Nanobody substitutions against a Chloroflexota GYD domain

The target is a GYD domain superfamily protein from an unclassified Chloroflexota bacterium.

Target sequence: MAIYILLGTLTDEGAENLRVNPDWIGELNRDLEVMGVKMLSQYAVLGPYDIVSLIEAPDNKSVIRVSTELTLRGSLKITTLPAMPIEEYLATLR

Starting nanobody, numbered sequentially along the chain: EVQLVESGGGLVQAGGSLRLSCAASGFTVSSYSLYWYRQAPGKEREWVAAILSDGYINYADSVKGRFTISRDNSKNTVYLQMNSLKPEDTAVYYCNVKGPLGGGRSINYWGQGTQVTVSS

Backbone model:
Amino acid sequence: MAIYILLGTLTDEGAENLRVNPDWIGELNRDLEVMGVKMLSQYAVLGPYDIVSLIEAPDNKSVIRVSTELTLRGSLKITTLPAMPIEEYLATLR
Amino acid sequence: EVQLVESGGGLVQAGGSLRLSCAASGFTVSSYSLYWYRQAPGKEREWVAAILSDGYINYADSVKGRFTISRDNSKNTVYLQMNSLKPEDTAVYYCNVKGPLGGGRSINYWGQGTQVTVSS
């Protein structure tokens, strides 16, 4: 399992979905778990993104599956950052 | 036109088996993500199983090891094989398709459902 940060921007359709159905994010998160990833934490944010999600996934294929499904649904535009705990990064320097 | 037609429901004794079918028209099942949901009386609809467009398969914890989802591309049909059925599995079972429609639009279609009743 590896850590990924999903930086999400609501599309016009996604923003409208939230307006008419505020529980839409919860429905989406359940669908992500159907796709084999775990939601570790999630934040509504200010700035160039709208929703930031920390997930755990077994491999890049699983994350591509999620990104493809979200793109096909048209509600979020996702930028994905593969990540590792800072202690693991520091160990590579020693 | 997208259509989903479920069949194969019925009355069965606990411990028995049923196979549900979801016949699709208007799209190719191998290119889309298909889902089974169920709804018992007085309860919210819950997810049961999924087969995604890339072939990934997953199940709800309550049915793992007992239910198997599959698809037959030649018949454009998705199946749910239900074994070791329990009275708690009694519900209307729905087939659902999600995926692209073109032009930035998506589909999210539900069938009419098929009743499964498991007697003790």

All structures and binding outcomes here are computed predictions, not measurements.

Round 1 makes Tyr56→Leu in the binder's CDR2 and Arg105→Trp in CDR3. This variant is predicted to bind far less tightly than the starting design, which remains the reference. Tyr56 lies against the target's Met35 and Arg65, while Arg105 only grazes its Leu72. The variant cannot be placed reliably on the target. Losing the aromatic ring is a plausible cause, but the two substitutions cannot be separated.

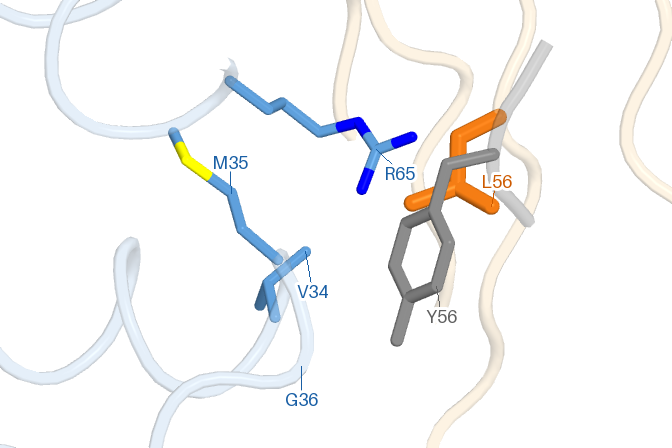
Tyr56→Leu near the target's Val34, Met35, Gly36 and Arg65, with the old side chain gray, the new one orange and target residues blue. Dashes in these pictures mark polar contacts in a single prediction; the text follows the consensus of the predictions, so the two can differ.

Round 2 pairs Ser33→Arg in CDR1 with Pro100→Gly in CDR3. These are expected to lower affinity and are dropped. Ser33 hydrogen-bonds to the target's Glu69, and Pro100 rests against its Leu72. No dependable pose emerges for the variant. Arginine may be too long for the serine's spot, or glycine may loosen the loop.

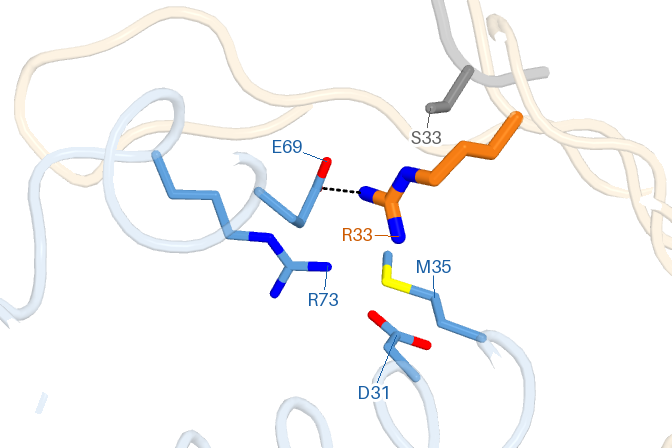
Ser33→Arg with the target's Asp31, Met35, Glu69 and Arg73.

Round 3 makes Gly99→Ala in CDR3. Predicted affinity climbs, and this becomes the reference. The glycine has no lasting contact, whereas alanine meets the target's Arg73. The binder's Lys98 also settles against the target's Asp31, although Pro100 leaves Leu72. A methyl group probably fills a small gap while restricting the loop's flexibility.

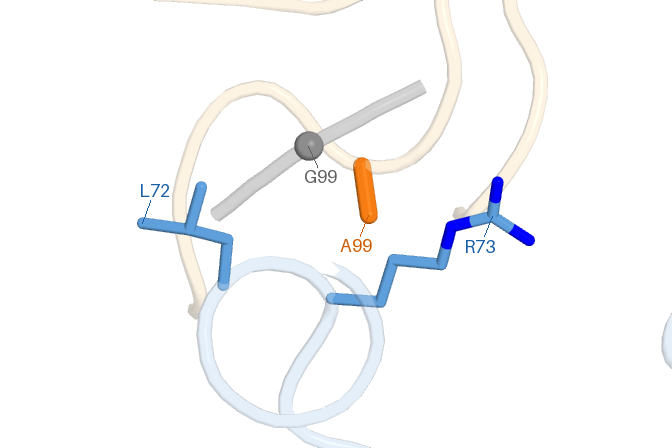
Gly99→Ala by the target's Leu72 and Arg73, with the old binder laid onto the new pose.

Round 4 brings Leu52→Phe in CDR2 and Ile107→Asp in CDR3. Should the binder carry both, its affinity is predicted to rise, so both are kept. Leu52 touches the target's Met35 and Arg65, and the broader phenylalanine also reaches Val34 and Glu69. Ile107 has no stable partner, while aspartate brushes the target's Asn17, Trp24, Arg73 and Ser75. Ala99 loses its contact with Arg73. Fuller packing and an acid near an arginine could each contribute.

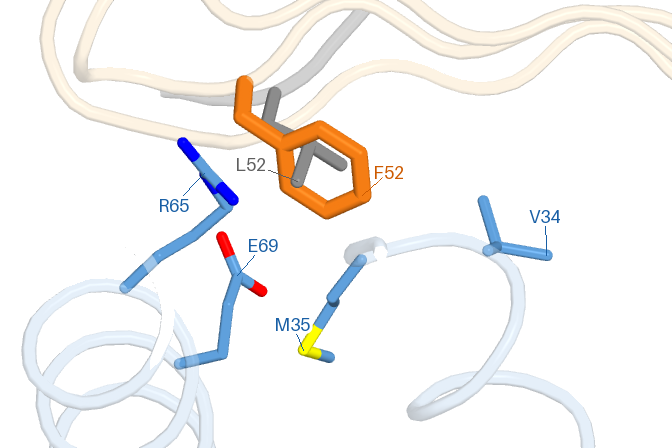
Leu52→Phe with the target's Val34, Met35, Arg65 and Glu69.

Round 5 tries Ser31→Lys in CDR1 with Arg105→Glu in CDR3. Its computed binding is about equivalent to that of the reference, which stays. Serine and lysine alike only skim the target's Leu72. Arg105 now lightly touches the target's Glu13, Glu16, Asn17 and Val20, and glutamate makes no consistent contact. Tolerance of a charge reversal suggests that this position is peripheral.

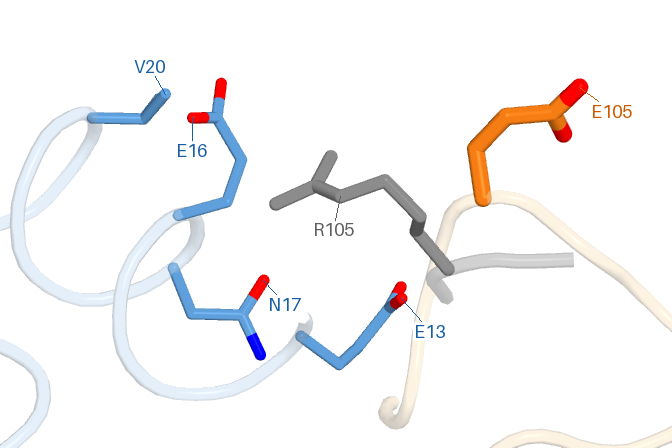
Arg105→Glu with the target's Glu13, Glu16, Asn17 and Val20.

Round 6 makes Ser53→Thr in CDR2. The modelled complex holds together more tightly, making this the new reference. Serine just reaches the target's Thr68, and threonine grazes both Thr68 and Leu72. It keeps the hydroxyl and adds a methyl near a nonpolar side chain, but such faint contacts do not fully explain the gain.

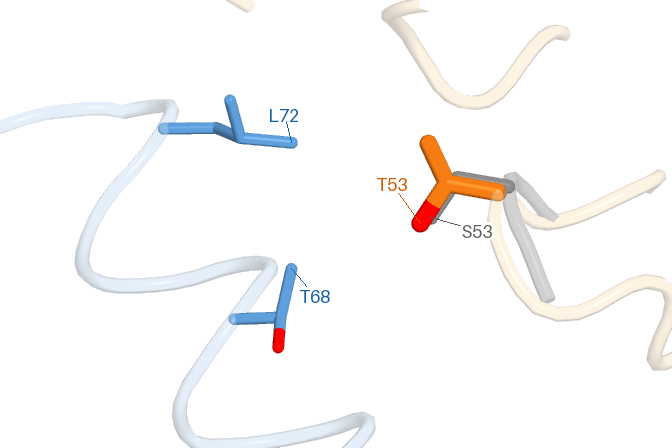
Ser53→Thr with the target's Thr68 and Leu72.

Round 7 makes Tyr35→Arg in CDR1. It is expected to reduce affinity and is set aside. Tyrosine hydrogen-bonds to the target's Arg73. Arginine instead forms salt bridges with the target's Asp31 and Glu69, but brings its positive charge close to Arg73. The binder's Lys98 loses its own bridge to Asp31, while Pro100 regains Leu72. Repulsion and competition for the same acid may outweigh the new pairings.

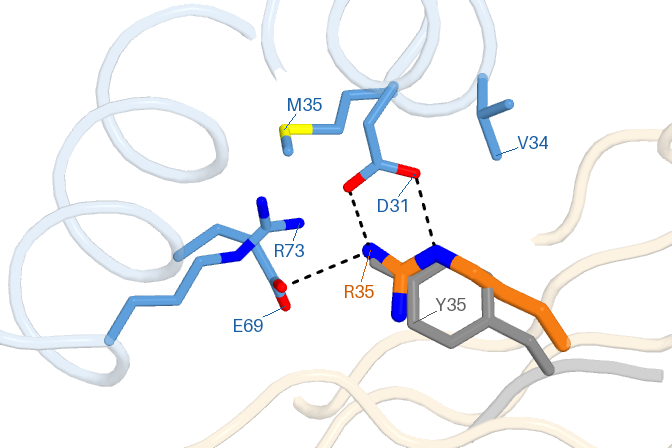
Tyr35→Arg with the target's Asp31, Val34, Met35, Glu69 and Arg73.

Round 8 combines Asp54→Ile in CDR2 with Ala99→Phe in CDR3. Predicted affinity falls sharply, and neither is kept. Asp54 sits against the target's Lys61 and Arg65, forming a salt bridge with the latter, and Ala99 lightly touches Leu72. The variant's position on the target is uncertain. Either removing an acid from a basic patch or putting a ring in a small space could be responsible.

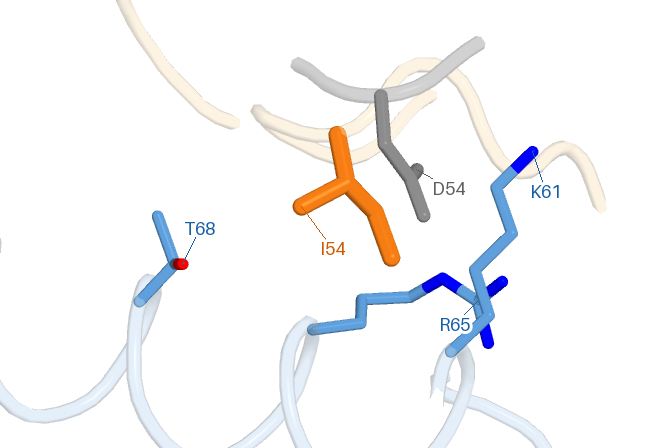
Asp54→Ile by the target's Lys61, Arg65 and Thr68, with the variant laid onto the earlier design's pose.

Round 9 makes Tyr35→Arg together with Pro100→Arg. With both, affinity is predicted to rise, and the pair enters the reference. Arg35 again trades tyrosine's hydrogen bond for bridges to the target's Asp31 and Glu69, now without the close approach to Arg73. Pro100 simply leans on the target's Arg73. Arg100 reaches Glu13, hydrogen-bonds to Ser75 and to the Arg73 backbone, and forms a main-chain hydrogen bond with Leu72.

Elsewhere, the binder's Lys98 switches its salt bridge from Asp31 to Glu27, Ala99 nestles against Leu72, and Asp107 hydrogen-bonds to Asn17. Only Pro100→Arg separates this variant from round 7, so it makes the difference when Arg35 is present. Proline has no backbone NH to donate, and replacing it may let the loop engage the target's main chain.

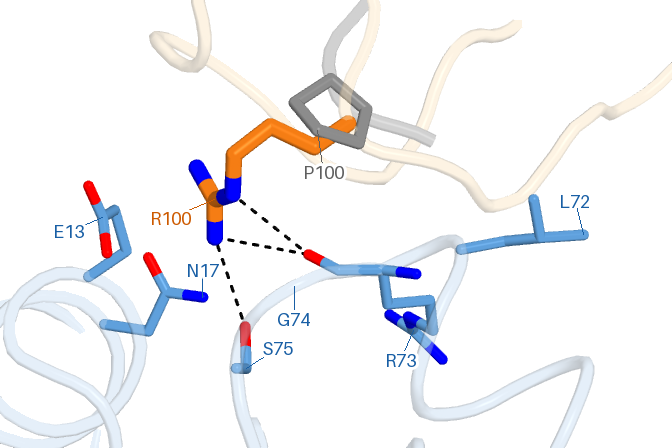
Pro100→Arg with the target's Glu13, Asn17, Leu72, Arg73, Gly74 and Ser75.

Round 10 makes Phe52→Ile. Its computed binding is worse, so phenylalanine stays. Isoleucine keeps the target's Met35 and Arg65 but misses Val34 and Glu69. The binder's Arg35 exchanges its Asp31 salt bridge for packing and a backbone hydrogen bond, and comes close to Arg73. Lys98 loses Glu27, and Asp54 loses Lys61. The ring seems to help position the surrounding charges as well as cover surface.

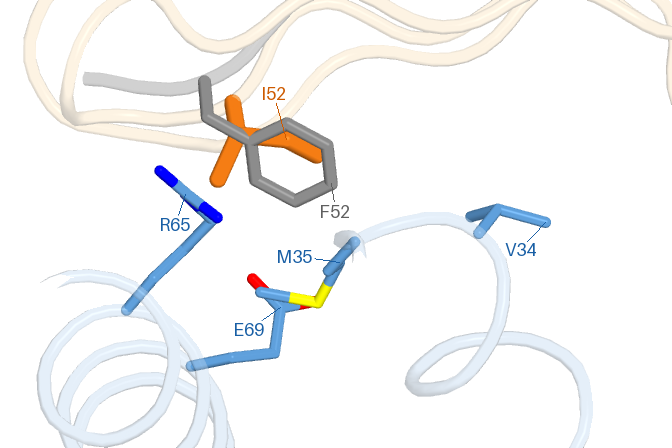
Phe52→Ile with the target's Val34, Met35, Arg65 and Glu69.

Round 11 makes Ser33→Arg alone. The variant is predicted to bind much less tightly than the reference and is discarded. Serine's hydrogen bond to the target's Glu69 gives way to a complex with no trustworthy arrangement. Arginine might look a natural partner for glutamate, but it probably lacks room here, and the binder's Arg35 already pairs with that acid.

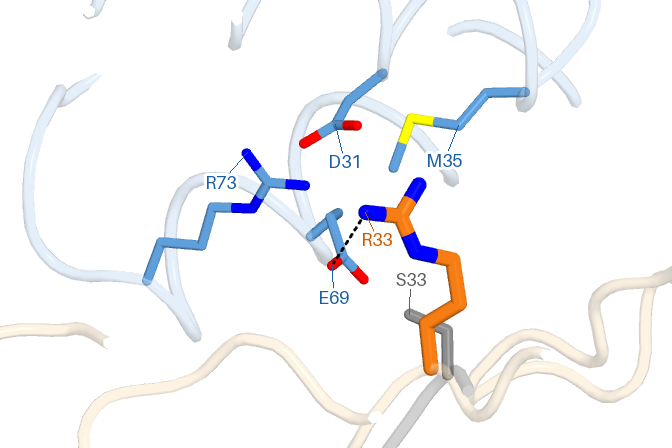
Ser33→Arg with the target's Asp31, Met35, Glu69 and Arg73.

Round 12 makes Ala99→Tyr. It is expected to lower affinity greatly, so alanine stays. Alanine fits against the target's Leu72, whereas tyrosine finds no stable partner. Arg100 picks up contact with Leu72, but the binder's Tyr32 loses it, Ser33 and Phe52 both lose Glu69, and Arg35 approaches Arg73. Together with round 8, this suggests room for a methyl but not a ring.

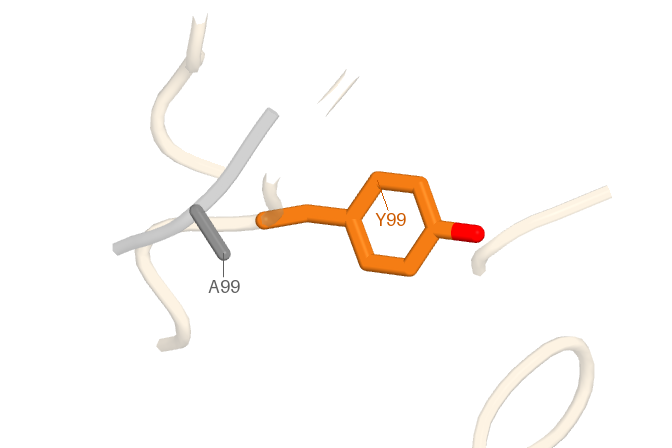
Ala99→Tyr, with the old binder laid onto the new pose and no target residue close enough to draw.

Round 13 makes Asp54→Ala. Predicted affinity drops steeply, and the reference is unchanged. Aspartate lies against the target's Lys61 and bridges to Arg65, while the alanine variant yields no convincing pose. This single substitution shows how much the predictions depend on Asp54, most likely because its carboxylate complements that basic patch.

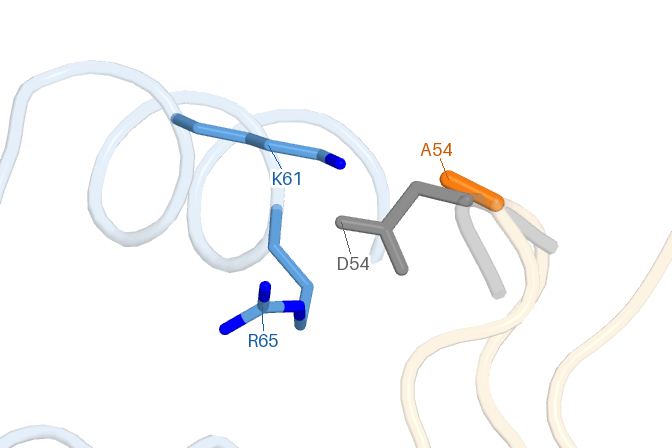
Asp54→Ala by the target's Lys61 and Arg65, with the variant laid onto the earlier design's pose.

Round 14 makes Ser33→Trp. Should the binder carry it, affinity is predicted to fall a long way, so serine stays. Tryptophan spreads over the target's Asp31, Val34, Met35, Glu69 and Arg73, but the hydrogen bond to Glu69 goes. Arg35 and Phe52 also lose Glu69, Tyr32 loses Leu72, and Arg35 nears Arg73. A new bridge from Arg100 to the target's Glu13 does not compensate. A bulky residue here apparently gains its contacts by displacing its neighbors.

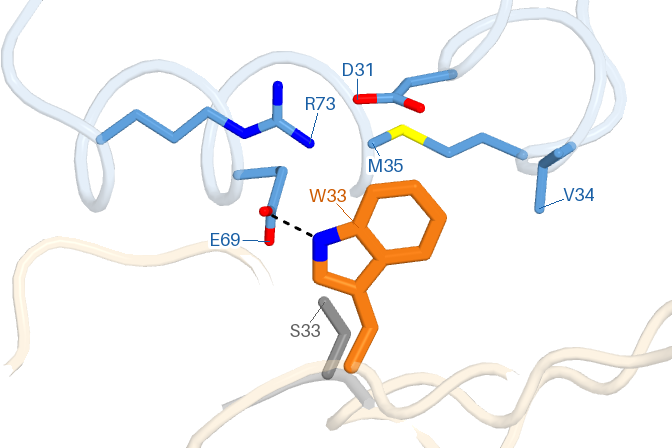
Ser33→Trp with the target's Asp31, Val34, Met35, Glu69 and Arg73.

Round 15 makes Arg35→Tyr and Phe52→Leu, restoring two starting residues. Computed binding is worse, and the reference stands. Tyrosine hydrogen-bonds to the target's Arg73 in place of the bridges to Asp31 and Glu69, and leucine gives up Val34 and Glu69. The binder's Thr53 gains a hydrogen bond to Glu69 and Lys98 returns from Glu27 to Asp31, but Arg100 loses Ser75 and Asp107 loses Asn17. The cost cannot be assigned to either substitution alone.

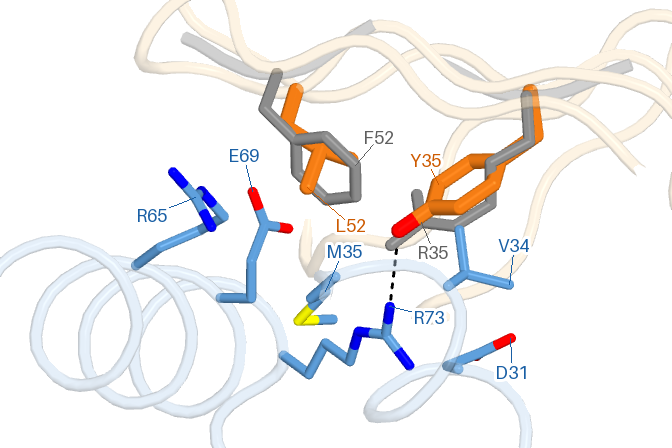
Phe52→Leu and Arg35→Tyr with the target's Asp31, Val34, Met35, Arg65, Glu69 and Arg73.

Round 16 pairs Phe52→Leu with Tyr56→Phe. The modelled complex binds less tightly, and both are dropped. Phe56 retains tyrosine's contacts with the target's Met35, Gly36 and Arg65. Leu52 again falls short of Val34 and Glu69, and Lys98 loses its bridge to Glu27. That makes position 52 the likelier cause, though the missing hydroxyl at 56 could matter too.

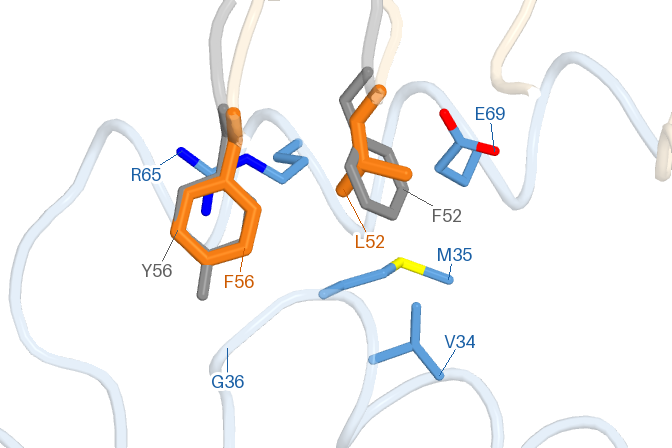
Tyr56→Phe and Phe52→Leu with the target's Val34, Met35, Gly36, Arg65 and Glu69.

Round 17 makes Phe52→Tyr. It is expected to cut affinity severely and is not kept. Despite its ring, tyrosine contacts only the target's Met35 and Arg65, losing Val34 and Glu69. The binder's Arg35 loses its Asp31 bridge and nears Arg73, Lys98 moves from Glu27 to Asp31, and Tyr56 leaves Gly36. The hydroxyl probably cannot be accommodated in this largely nonpolar spot, so being aromatic is not enough.

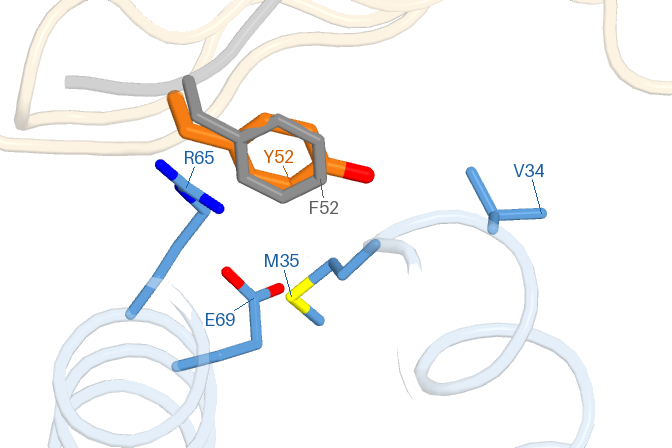
Phe52→Tyr with the target's Val34, Met35, Arg65 and Glu69.

Round 18 makes Ser31→Leu in CDR1. Predicted affinity is roughly preserved, and the reference keeps serine. Both side chains merely brush the target's Leu72. As with lysine in round 5, the position seems too near the rim for its chemistry to matter much.

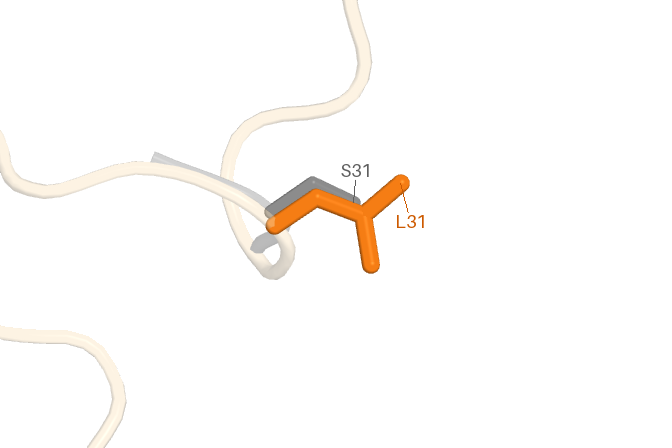
Ser31→Leu, with no target residue close enough to draw.

The best design overall is the one from round 9, carrying Tyr35→Arg, Leu52→Phe, Ser53→Thr, Gly99→Ala, Pro100→Arg and Ile107→Asp. It is predicted to bind far better than the start, and its interface is modelled with confidence.

Final nanobody: EVQLVESGGGLVQAGGSLRLSCAASGFTVSSYSLRWYRQAPGKEREWVAAIFTDGYINYADSVKGRFTISRDNSKNTVYLQMNSLKPEDTAVYYCNVKARLGGGRSDNYWGQGTQVTVSS

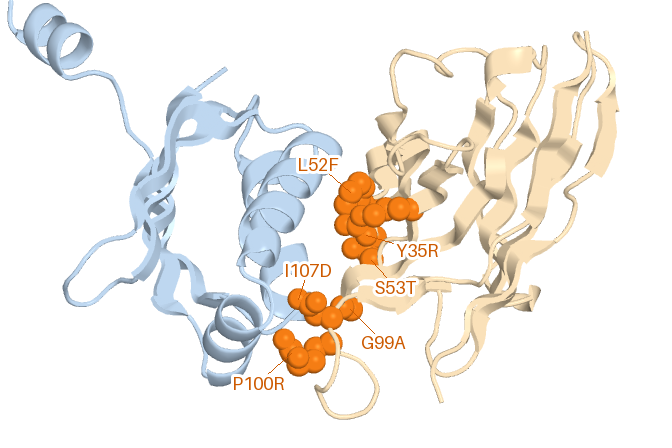
The whole final complex, with the target pale blue, the binder pale orange and side chains that differ from the start as orange spheres.

Against this mostly helical surface, the predictions favor aromatic cover for the target's Val34 and Met35, flanked by matched charges. The binder's Phe52 fits that patch better than isoleucine or tyrosine, and probably better than leucine. Tyr56 and framework Trp47 add packing, and Asn58 hydrogen-bonds to the Val34 backbone. Beside them, the target's Lys61 and Arg65 call for an acid at binder position 54.

The target's Glu69 is best met by a small hydrogen-bonding residue at 33, serine here. Arg35 pairs with Asp31 and Glu69, but appears only in a favored design alongside Arg100, and Lys98 then pairs with Glu27. Around the target's Leu72, Arg73 and Ser75, the predictions favor alanine at 99, threonine at 53 and arginine at 100 with its hydrogen bonds, with Tyr32 lying against Leu72. Asp107 ends up bridging to the target's Arg73 and hydrogen-bonding to Asn17 and Trp24, though it is never tested alone.

Binder positions 31 and 105 look peripheral. The things to avoid, by these predictions, are bulk at 33 or 99, a hydroxyl on the ring at 52, loss of the acid at 54, and arrangements that push the binder's Arg35 toward the target's Arg73.